User: Which surface of the terminase small subunit does this 70-residue minibinder cover?

Target: MSEVTIEQLEDQRKSEQNVVDRRDAALRLANNRDFKKLILEGFCGTEAARYVQESGDPMLSPEARQDALNMAQASGHLKRFLSYTVLFGNTSARTVKELDEALDEARGEEGAE

Starting binder: MTRRQKLAFEYRVKRAIERIFFSGGPTGDPEELERAVRSALGMEDSDDEEYLVALREVVEEILAEFRKLQ

The two are predicted to dock like this:
């Protein structure tokens, strides 16, 4: 039956704001010219395609083919990481607004005593 | 369940979903995701309907946002 304290709400808000800040960083990277060219178009685009081709190249050792496959898969994991970072930042942005309202209410109730 | 209790619980649910997503867990089926979240929170055997409804609401909210990114 214990209620959530103001300190707990503040800790939650701090954590949620960190998730938002991570989203903002990911979006800044997505709009940065060098990151777009080197990472999004390069590593995740043309290089990933090359690594896929190398993973099936009979002139390479089995170990080299596996490493090429690992590199191609890493590009997919990076894109997923960025996508999820934005996703959870968007949901946390809404929660931060609700937390600010709950904190204002809770602080007003304590002041009234 | 109070507003503060709901926000705190929804936070726990959202963090569990986040860990599942970043670990490559189920993202295509609401029922699979719900089961994974309940397991992560130790709620496999819970029958507290108010908390289960709140859990499902967060799951569906996250999945709706995920589908928009697809």
């Amino acid at each position: 039956m214990s209620e959530v304290t103001i300190e707990q709400l503040e800790d939650q808000r701090k954590s949620e704001q960190n998730v938002v800040d991570r989203r903002d960083a990911a979006l800044r990277l997505a709009n940065n010219r060098d990151f777009k060219k080197l990472i999004l178009e390069g590593f995740c685009g043309t290089e990933a395609a090359r690594y896929v081709q190398e993973s099936g190249d009979p002139m390479l050792s089995p170990e080299a083919r596996q490493d090429a496959l690992n590199m191609a898969q890493a590009s997919g994991h990076l894109k997923r990481f960025l996508s999820y970072t934005v996703l959870f930042g968007n949901t946390s942005a809404r929660t931060v607004k609700e937390l600010d309202e709950a904190l204002d209410e809770a602080r007003g109730e304590e002041g009234a005593e | 369940m109070t507003r503060r209790q709901k926000l705190a619980f929804e936070y726990r649910v959202k963090r569990a979903i986040e860990r599942i997503f970043f670990s490559g867990g189920p993202t295509g089926d609401p029922e699979e995701l719900e089961r994974a979240v309940r397991s992560a929170l130790g709620m496999e055997d819970s029958d507290d309907e108010e908390y289960l409804v709140a859990l499902r609401e967060v799951v569906e909210e996250i999945l709706a946002e995920f589908r928009k990114l697809q």

Reply: It covers a mostly helical face. The binder's first helix runs from the target's N-terminus and acidic E98, E101, E105 and E109 to a hydrophobic patch around Y84, L87 and F88, which its third helix also reaches. The structures and all changes in binding are computed by a model, not measured.

User: With that design as the baseline, what happens in a trial of R3→M and Y11→R?

Reply: A large predicted loss. Methionine gives up the salt bridges to the target's E101 and E105. Arginine keeps tyrosine's contact with the target's Q12 but loses S15 and E16. Either edit could be responsible.

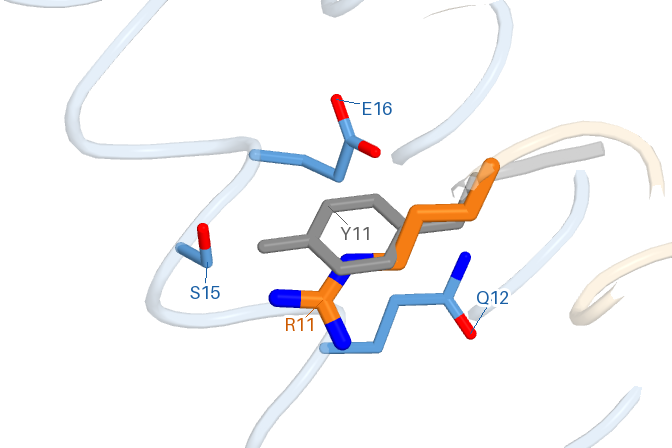
Y11→R beside the target's Q12, S15 and E16, with the old side chain gray, the new one orange and target residues blue. In every panel, a dashed line is a polar contact in that particular model; the text counts only contacts that most of the models share.

User: What about T2→R with R15→Q?

Reply: Predicted binding holds level. Threonine's hydrogen bond to the target's E3 becomes a glancing contact, and position 15 loses its faint touch on the target's S15 and V19. Both sites seem tolerant.

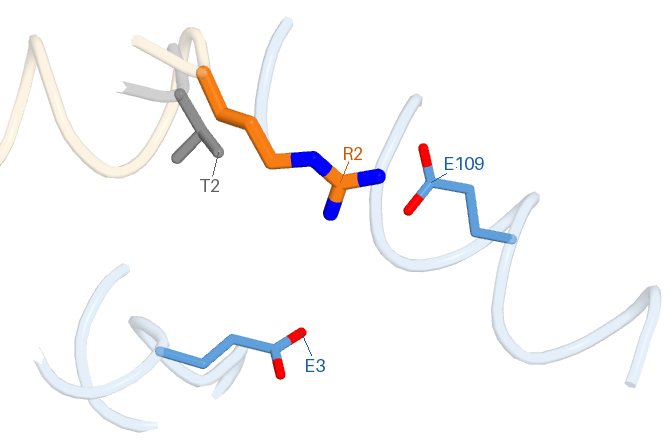
T2→R near the target's E3 and E109.

User: And E18→R with F21→L?

Reply: This pair brings a predicted loss. Reversing the charge at 18 replaces a salt bridge to the target's R22 with likely repulsion, while leucine no longer reaches the target's L87.

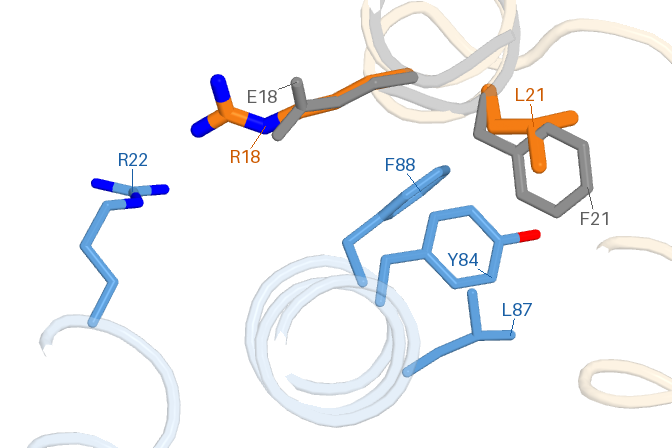
F21→L and E18→R with the target's R22, Y84, L87 and F88.

User: How do R3→E and E61→I fare?

Reply: They give a predicted loss. Position 3 lets go of the target's E101 and E105, which would tend to repel glutamate, and isoleucine cannot keep the salt bridge to the target's R94.

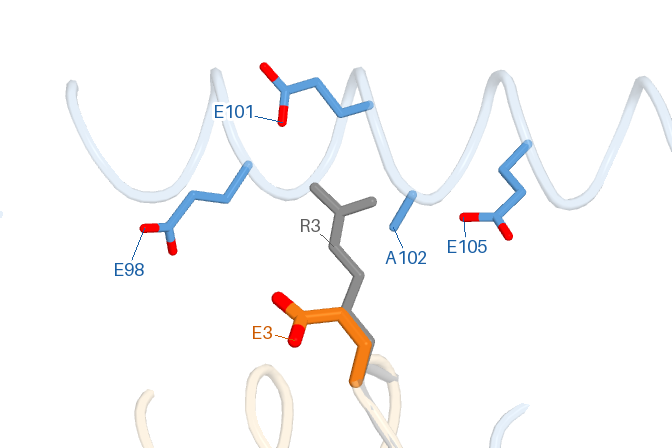
R3→E near the target's E101, A102 and E105.

User: R4→I with E18→L?

Reply: The predicted loss is large. Arginine forms salt bridges with the target's E3 and E109 and hydrogen-bonds to V4's backbone, whereas isoleucine only rests against V4 and L9. Leucine at 18 keeps the target's F88 but drops the R22 bridge, so both edits strip polar contacts.

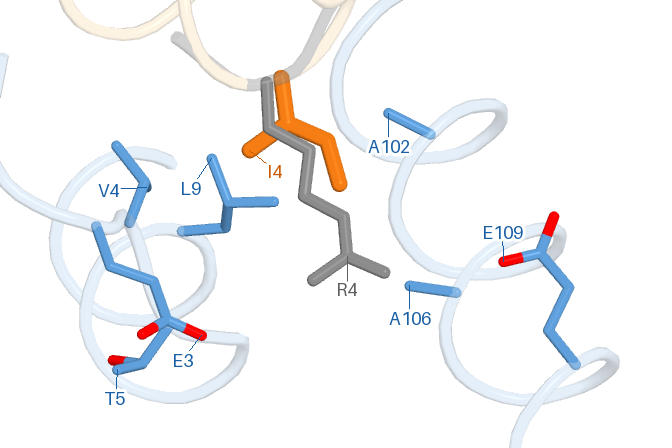
R4→I among the target's E3, V4, L9 and E109.

User: What do L7→F and K14→D do?

Reply: They cause a predicted loss. Phenylalanine retains leucine's contacts and adds the target's A102. Aspartate loses lysine's bonds to the target's E16 and T95 and puts negative charge beside E16, a plausible cost.

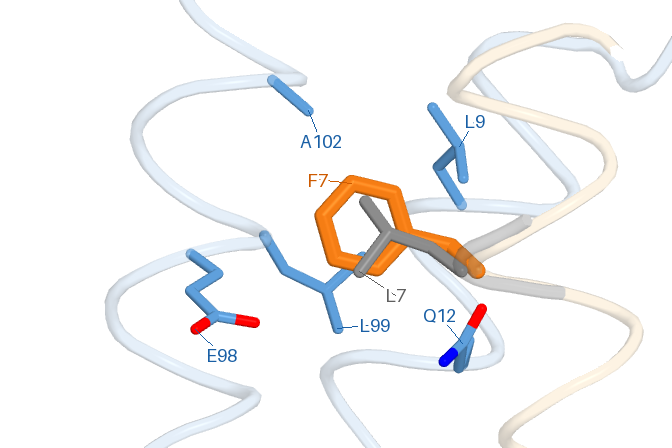
L7→F with the target's Q12, E98, L99 and A102.

User: And L7→E with L69→I?

Reply: A large loss is predicted. Leucine at 7 lies against the target's E98 and L99, but glutamate only grazes A102, perhaps because charge suits neither neighbor. Position 69 also shifts from the target's L87 to S83.

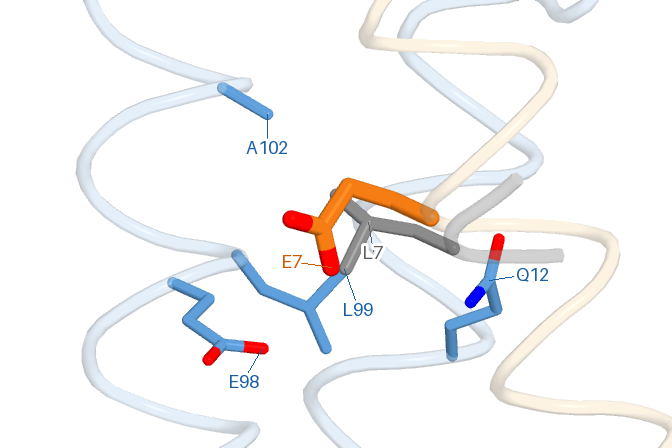
L7→E near the target's E98, L99 and A102.

User: What about L7→I and F21→Y?

Reply: The result is a predicted loss. Isoleucine keeps the target's L99 but misses E98, and tyrosine preserves phenylalanine's contacts. The binder's T2 and R4 also slip from the target's E3, as in many trials, but the contacts offer no clear cause.

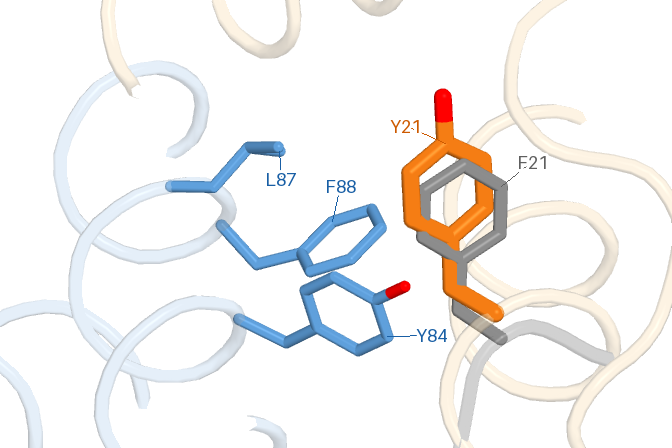
F21→Y against the target's Y84, L87 and F88.

User: E65→Y with L69→M?

Reply: There is no appreciable predicted change. Tyrosine trades a salt bridge to the target's R94 for contact with T91, and methionine extends from the target's L87 to S83 and V86. Extra packing may offset the missing bridge.

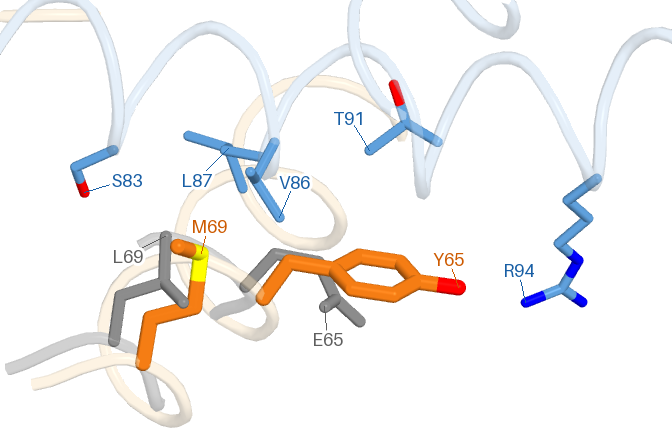
E65→Y and L69→M with the target's S83, V86, L87, T91 and R94.

User: How about R4→K and Y11→K?

Reply: Together they produce a large predicted loss. Lysine at 4 keeps the charge but loses the bridges to the target's E3 and E109, suggesting that arginine's reach and forked tip matter. Lysine at 11, like arginine earlier, holds only the target's Q12.

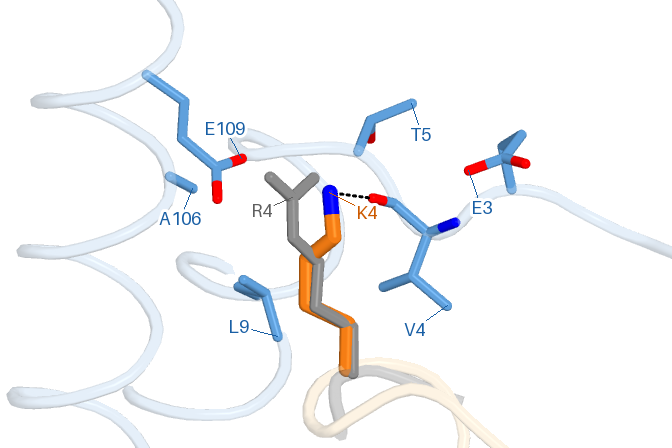
R4→K among the target's E3, V4, L9 and E109.

User: And R3→L with E61→W?

Reply: The prediction is essentially unchanged. The bridges from position 3 to the target's E101 and E105 disappear, as does the one from 61 to R94, though tryptophan lies along T91 and R94. These bridges appear replaceable.

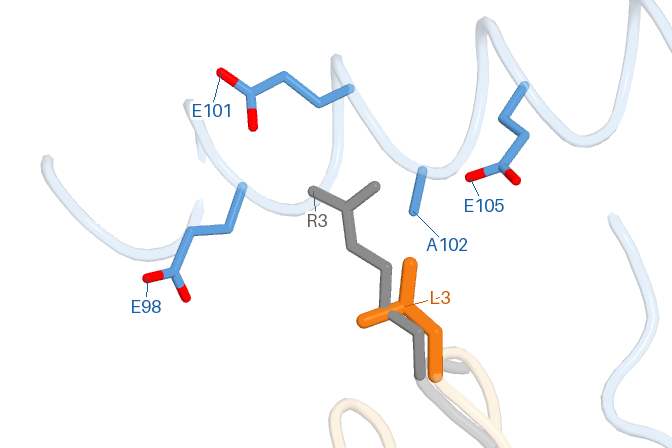
R3→L near the target's E101, A102 and E105.

User: What comes of K14→L and L69→M?

Reply: A predicted gain, and this pair becomes the baseline. Position 14 exchanges polar bonds to the target's E16 and T95 for packing against F88 and T91, while methionine adds the target's V86 to L87. Broader hydrophobic coverage may explain it, though neither edit is tested alone.

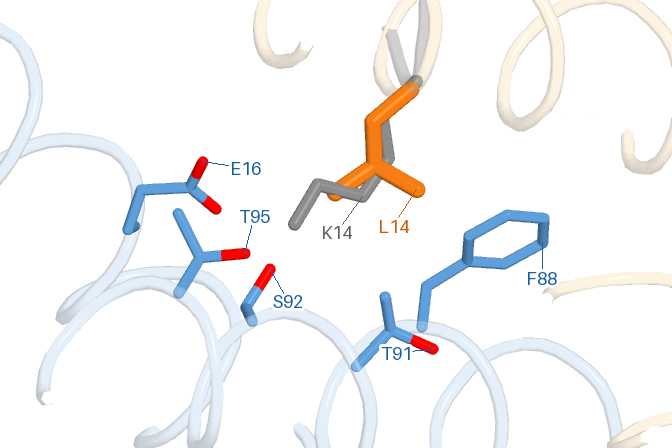
K14→L with the target's E16, F88, T91 and T95.

User: On that baseline, what about E18→D and E65→Q?

Reply: They bring a predicted loss. The shorter aspartate still touches the target's F88 but loses the R22 salt bridge, and neutral glutamine gives up the bridge to the target's R94.

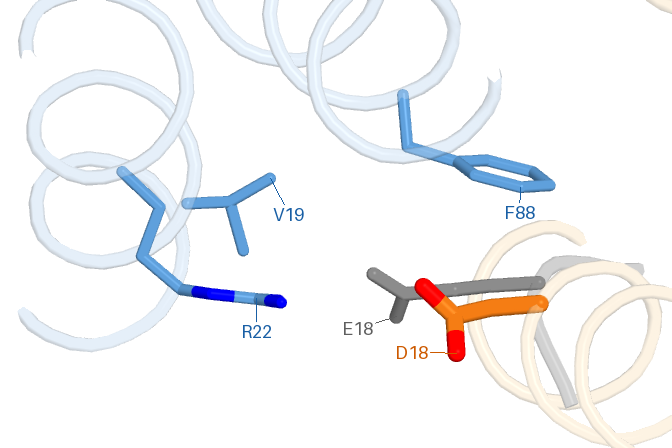
E18→D near the target's V19, R22 and F88.

User: A8→S with Y11→V?

Reply: This trial yields a predicted gain, so both edits join the baseline. Alanine only brushes the target's V4 and Q12, while serine settles against V4 and hydrogen-bonds to Q12. Valine keeps the target's Q12 and E16 without tyrosine's bond to S15. The smaller residue may let the helix sit closer, but the edits' effects cannot be separated.

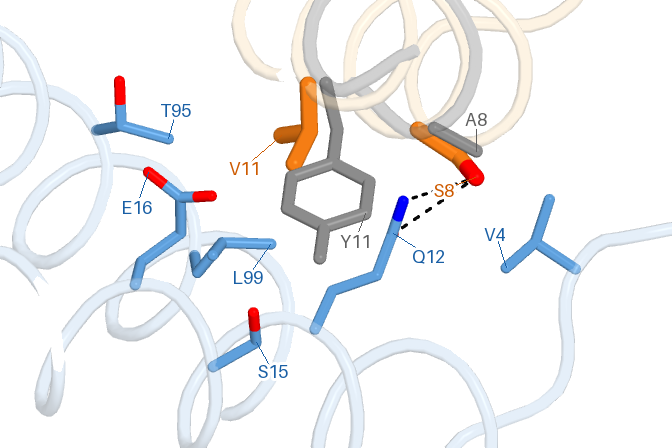
Y11→V and A8→S with the target's V4, Q12, S15 and E16.

User: What happens with L14→K and S23→A?

Reply: Predicted binding stays about the same. Lysine loses the target's F88, keeps T91 and regains the hydrogen bond to T95, while position 23 has no lasting contact either way. Leucine at 14 therefore looks dispensable in this background.

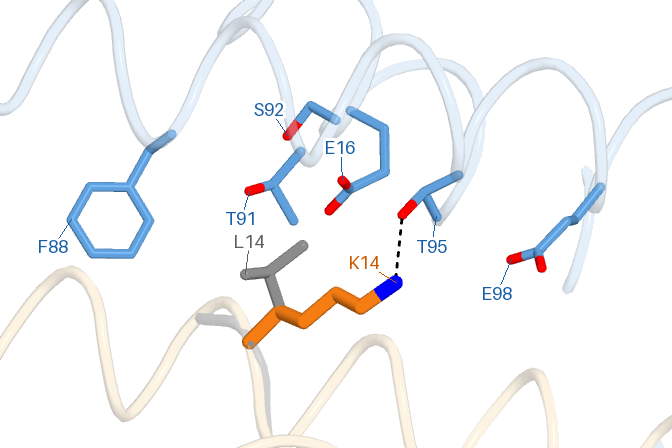
L14→K with the target's F88, T91 and T95.

User: And E18→D with F21→M?

Reply: Neither a gain nor a loss is predicted. The bridge to the target's R22 goes again, and methionine holds the target's Y84 and F88 but not L87. The earlier loss with aspartate may thus owe more to E65→Q, although the baseline differs.

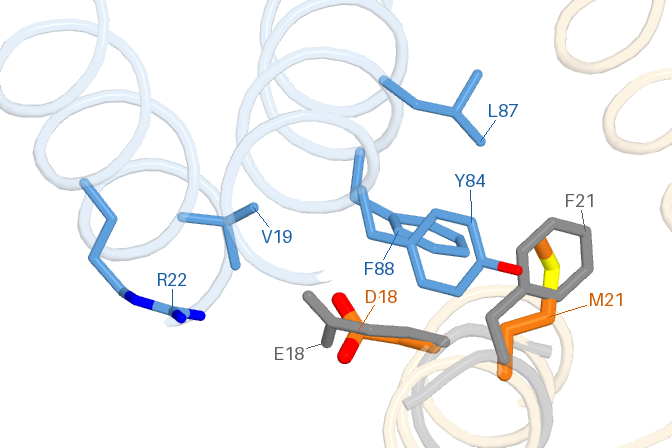
F21→M and E18→D with the target's R22, Y84, L87 and F88.

User: How do R4→L and G24→Q fare?

Reply: They lead to a predicted loss. Leucine touches the target's L9 and A102 but cannot make arginine's bonds to E109 and the V4 backbone, echoing the earlier losses here. Replacing the flexible loop glycine may also cost something, as the binder's F21 loses its backbone hydrogen bond to the target's R80.

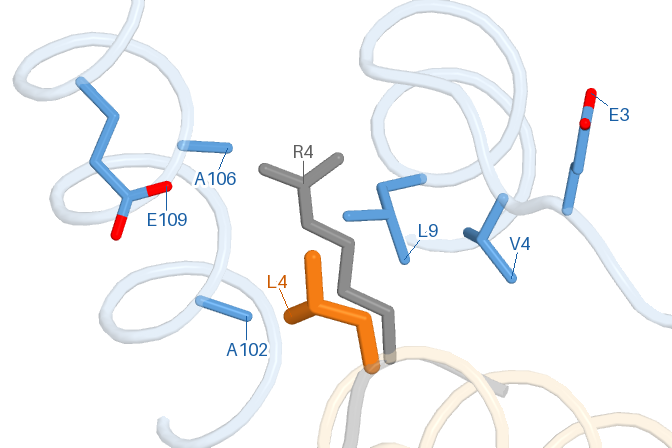
R4→L among the target's V4, L9, A102 and E109.

User: R12→Q with M69→I?

Reply: The prediction barely moves. The binder's position 12 only skims the target's Q12 with either residue. Isoleucine gives up methionine's packing against the target's V86 and L87 for light contact with S83 and L87, apparently at little cost.

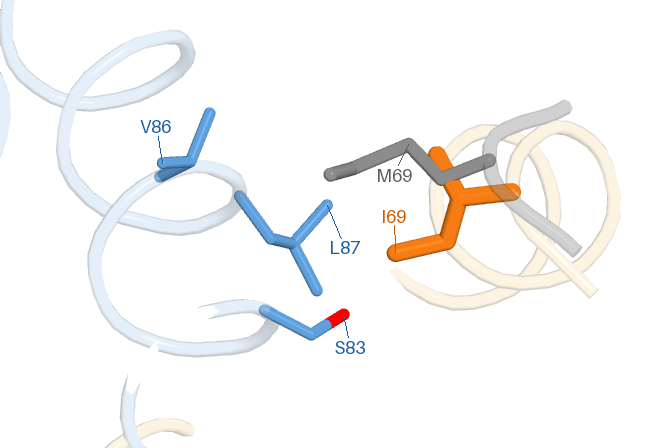
M69→I near the target's S83, V86 and L87.

User: Which design is best overall?

Reply: The baseline carrying A8→S, Y11→V, K14→L and L69→M. It shows a large predicted gain over the start, with a confidently modelled interface.

Final binder: MTRRQKLSFEVRVLRAIERIFFSGGPTGDPEELERAVRSALGMEDSDDEEYLVALREVVEEILAEFRKMQ

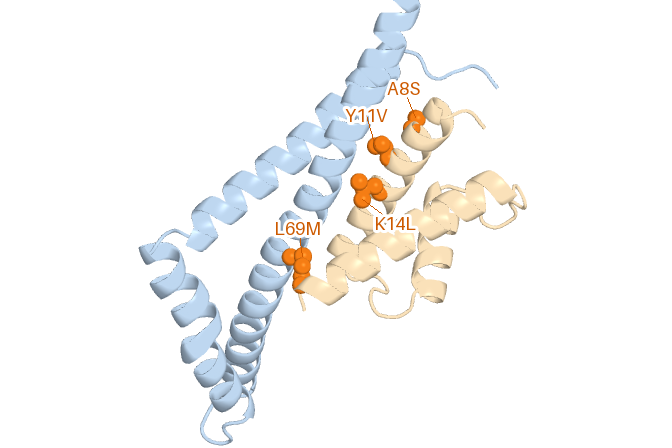
The final complex, with the target pale blue, the binder pale orange and side chains that differ from the start as orange spheres.

User: So what does this target want from a binder?

Reply: With the caution that all edits come in pairs, the predictions favor arginine at binder position 4, linking the target's N-terminus to E109, and leucine at 7, against the target's E98 and L99. Every trial replacing either gives a predicted loss. They also favor serine at 8 together with valine at 11, around the target's Q12.

The target's Y84, L87, F88 and T91 are covered by hydrophobic side chains at binder positions 17, 21, 22, 62 and 66, though only 21 is varied and methionine is tolerated there. The best design adds leucine at 14 and methionine at 69, but both sites accept alternatives. Its glutamate at 18 complements the target's R22, although that bridge seems optional.

The predictions argue against long basic residues at 11, arginine at 18, and acidic residues at 3, 7 or 14, where the target already presents glutamates.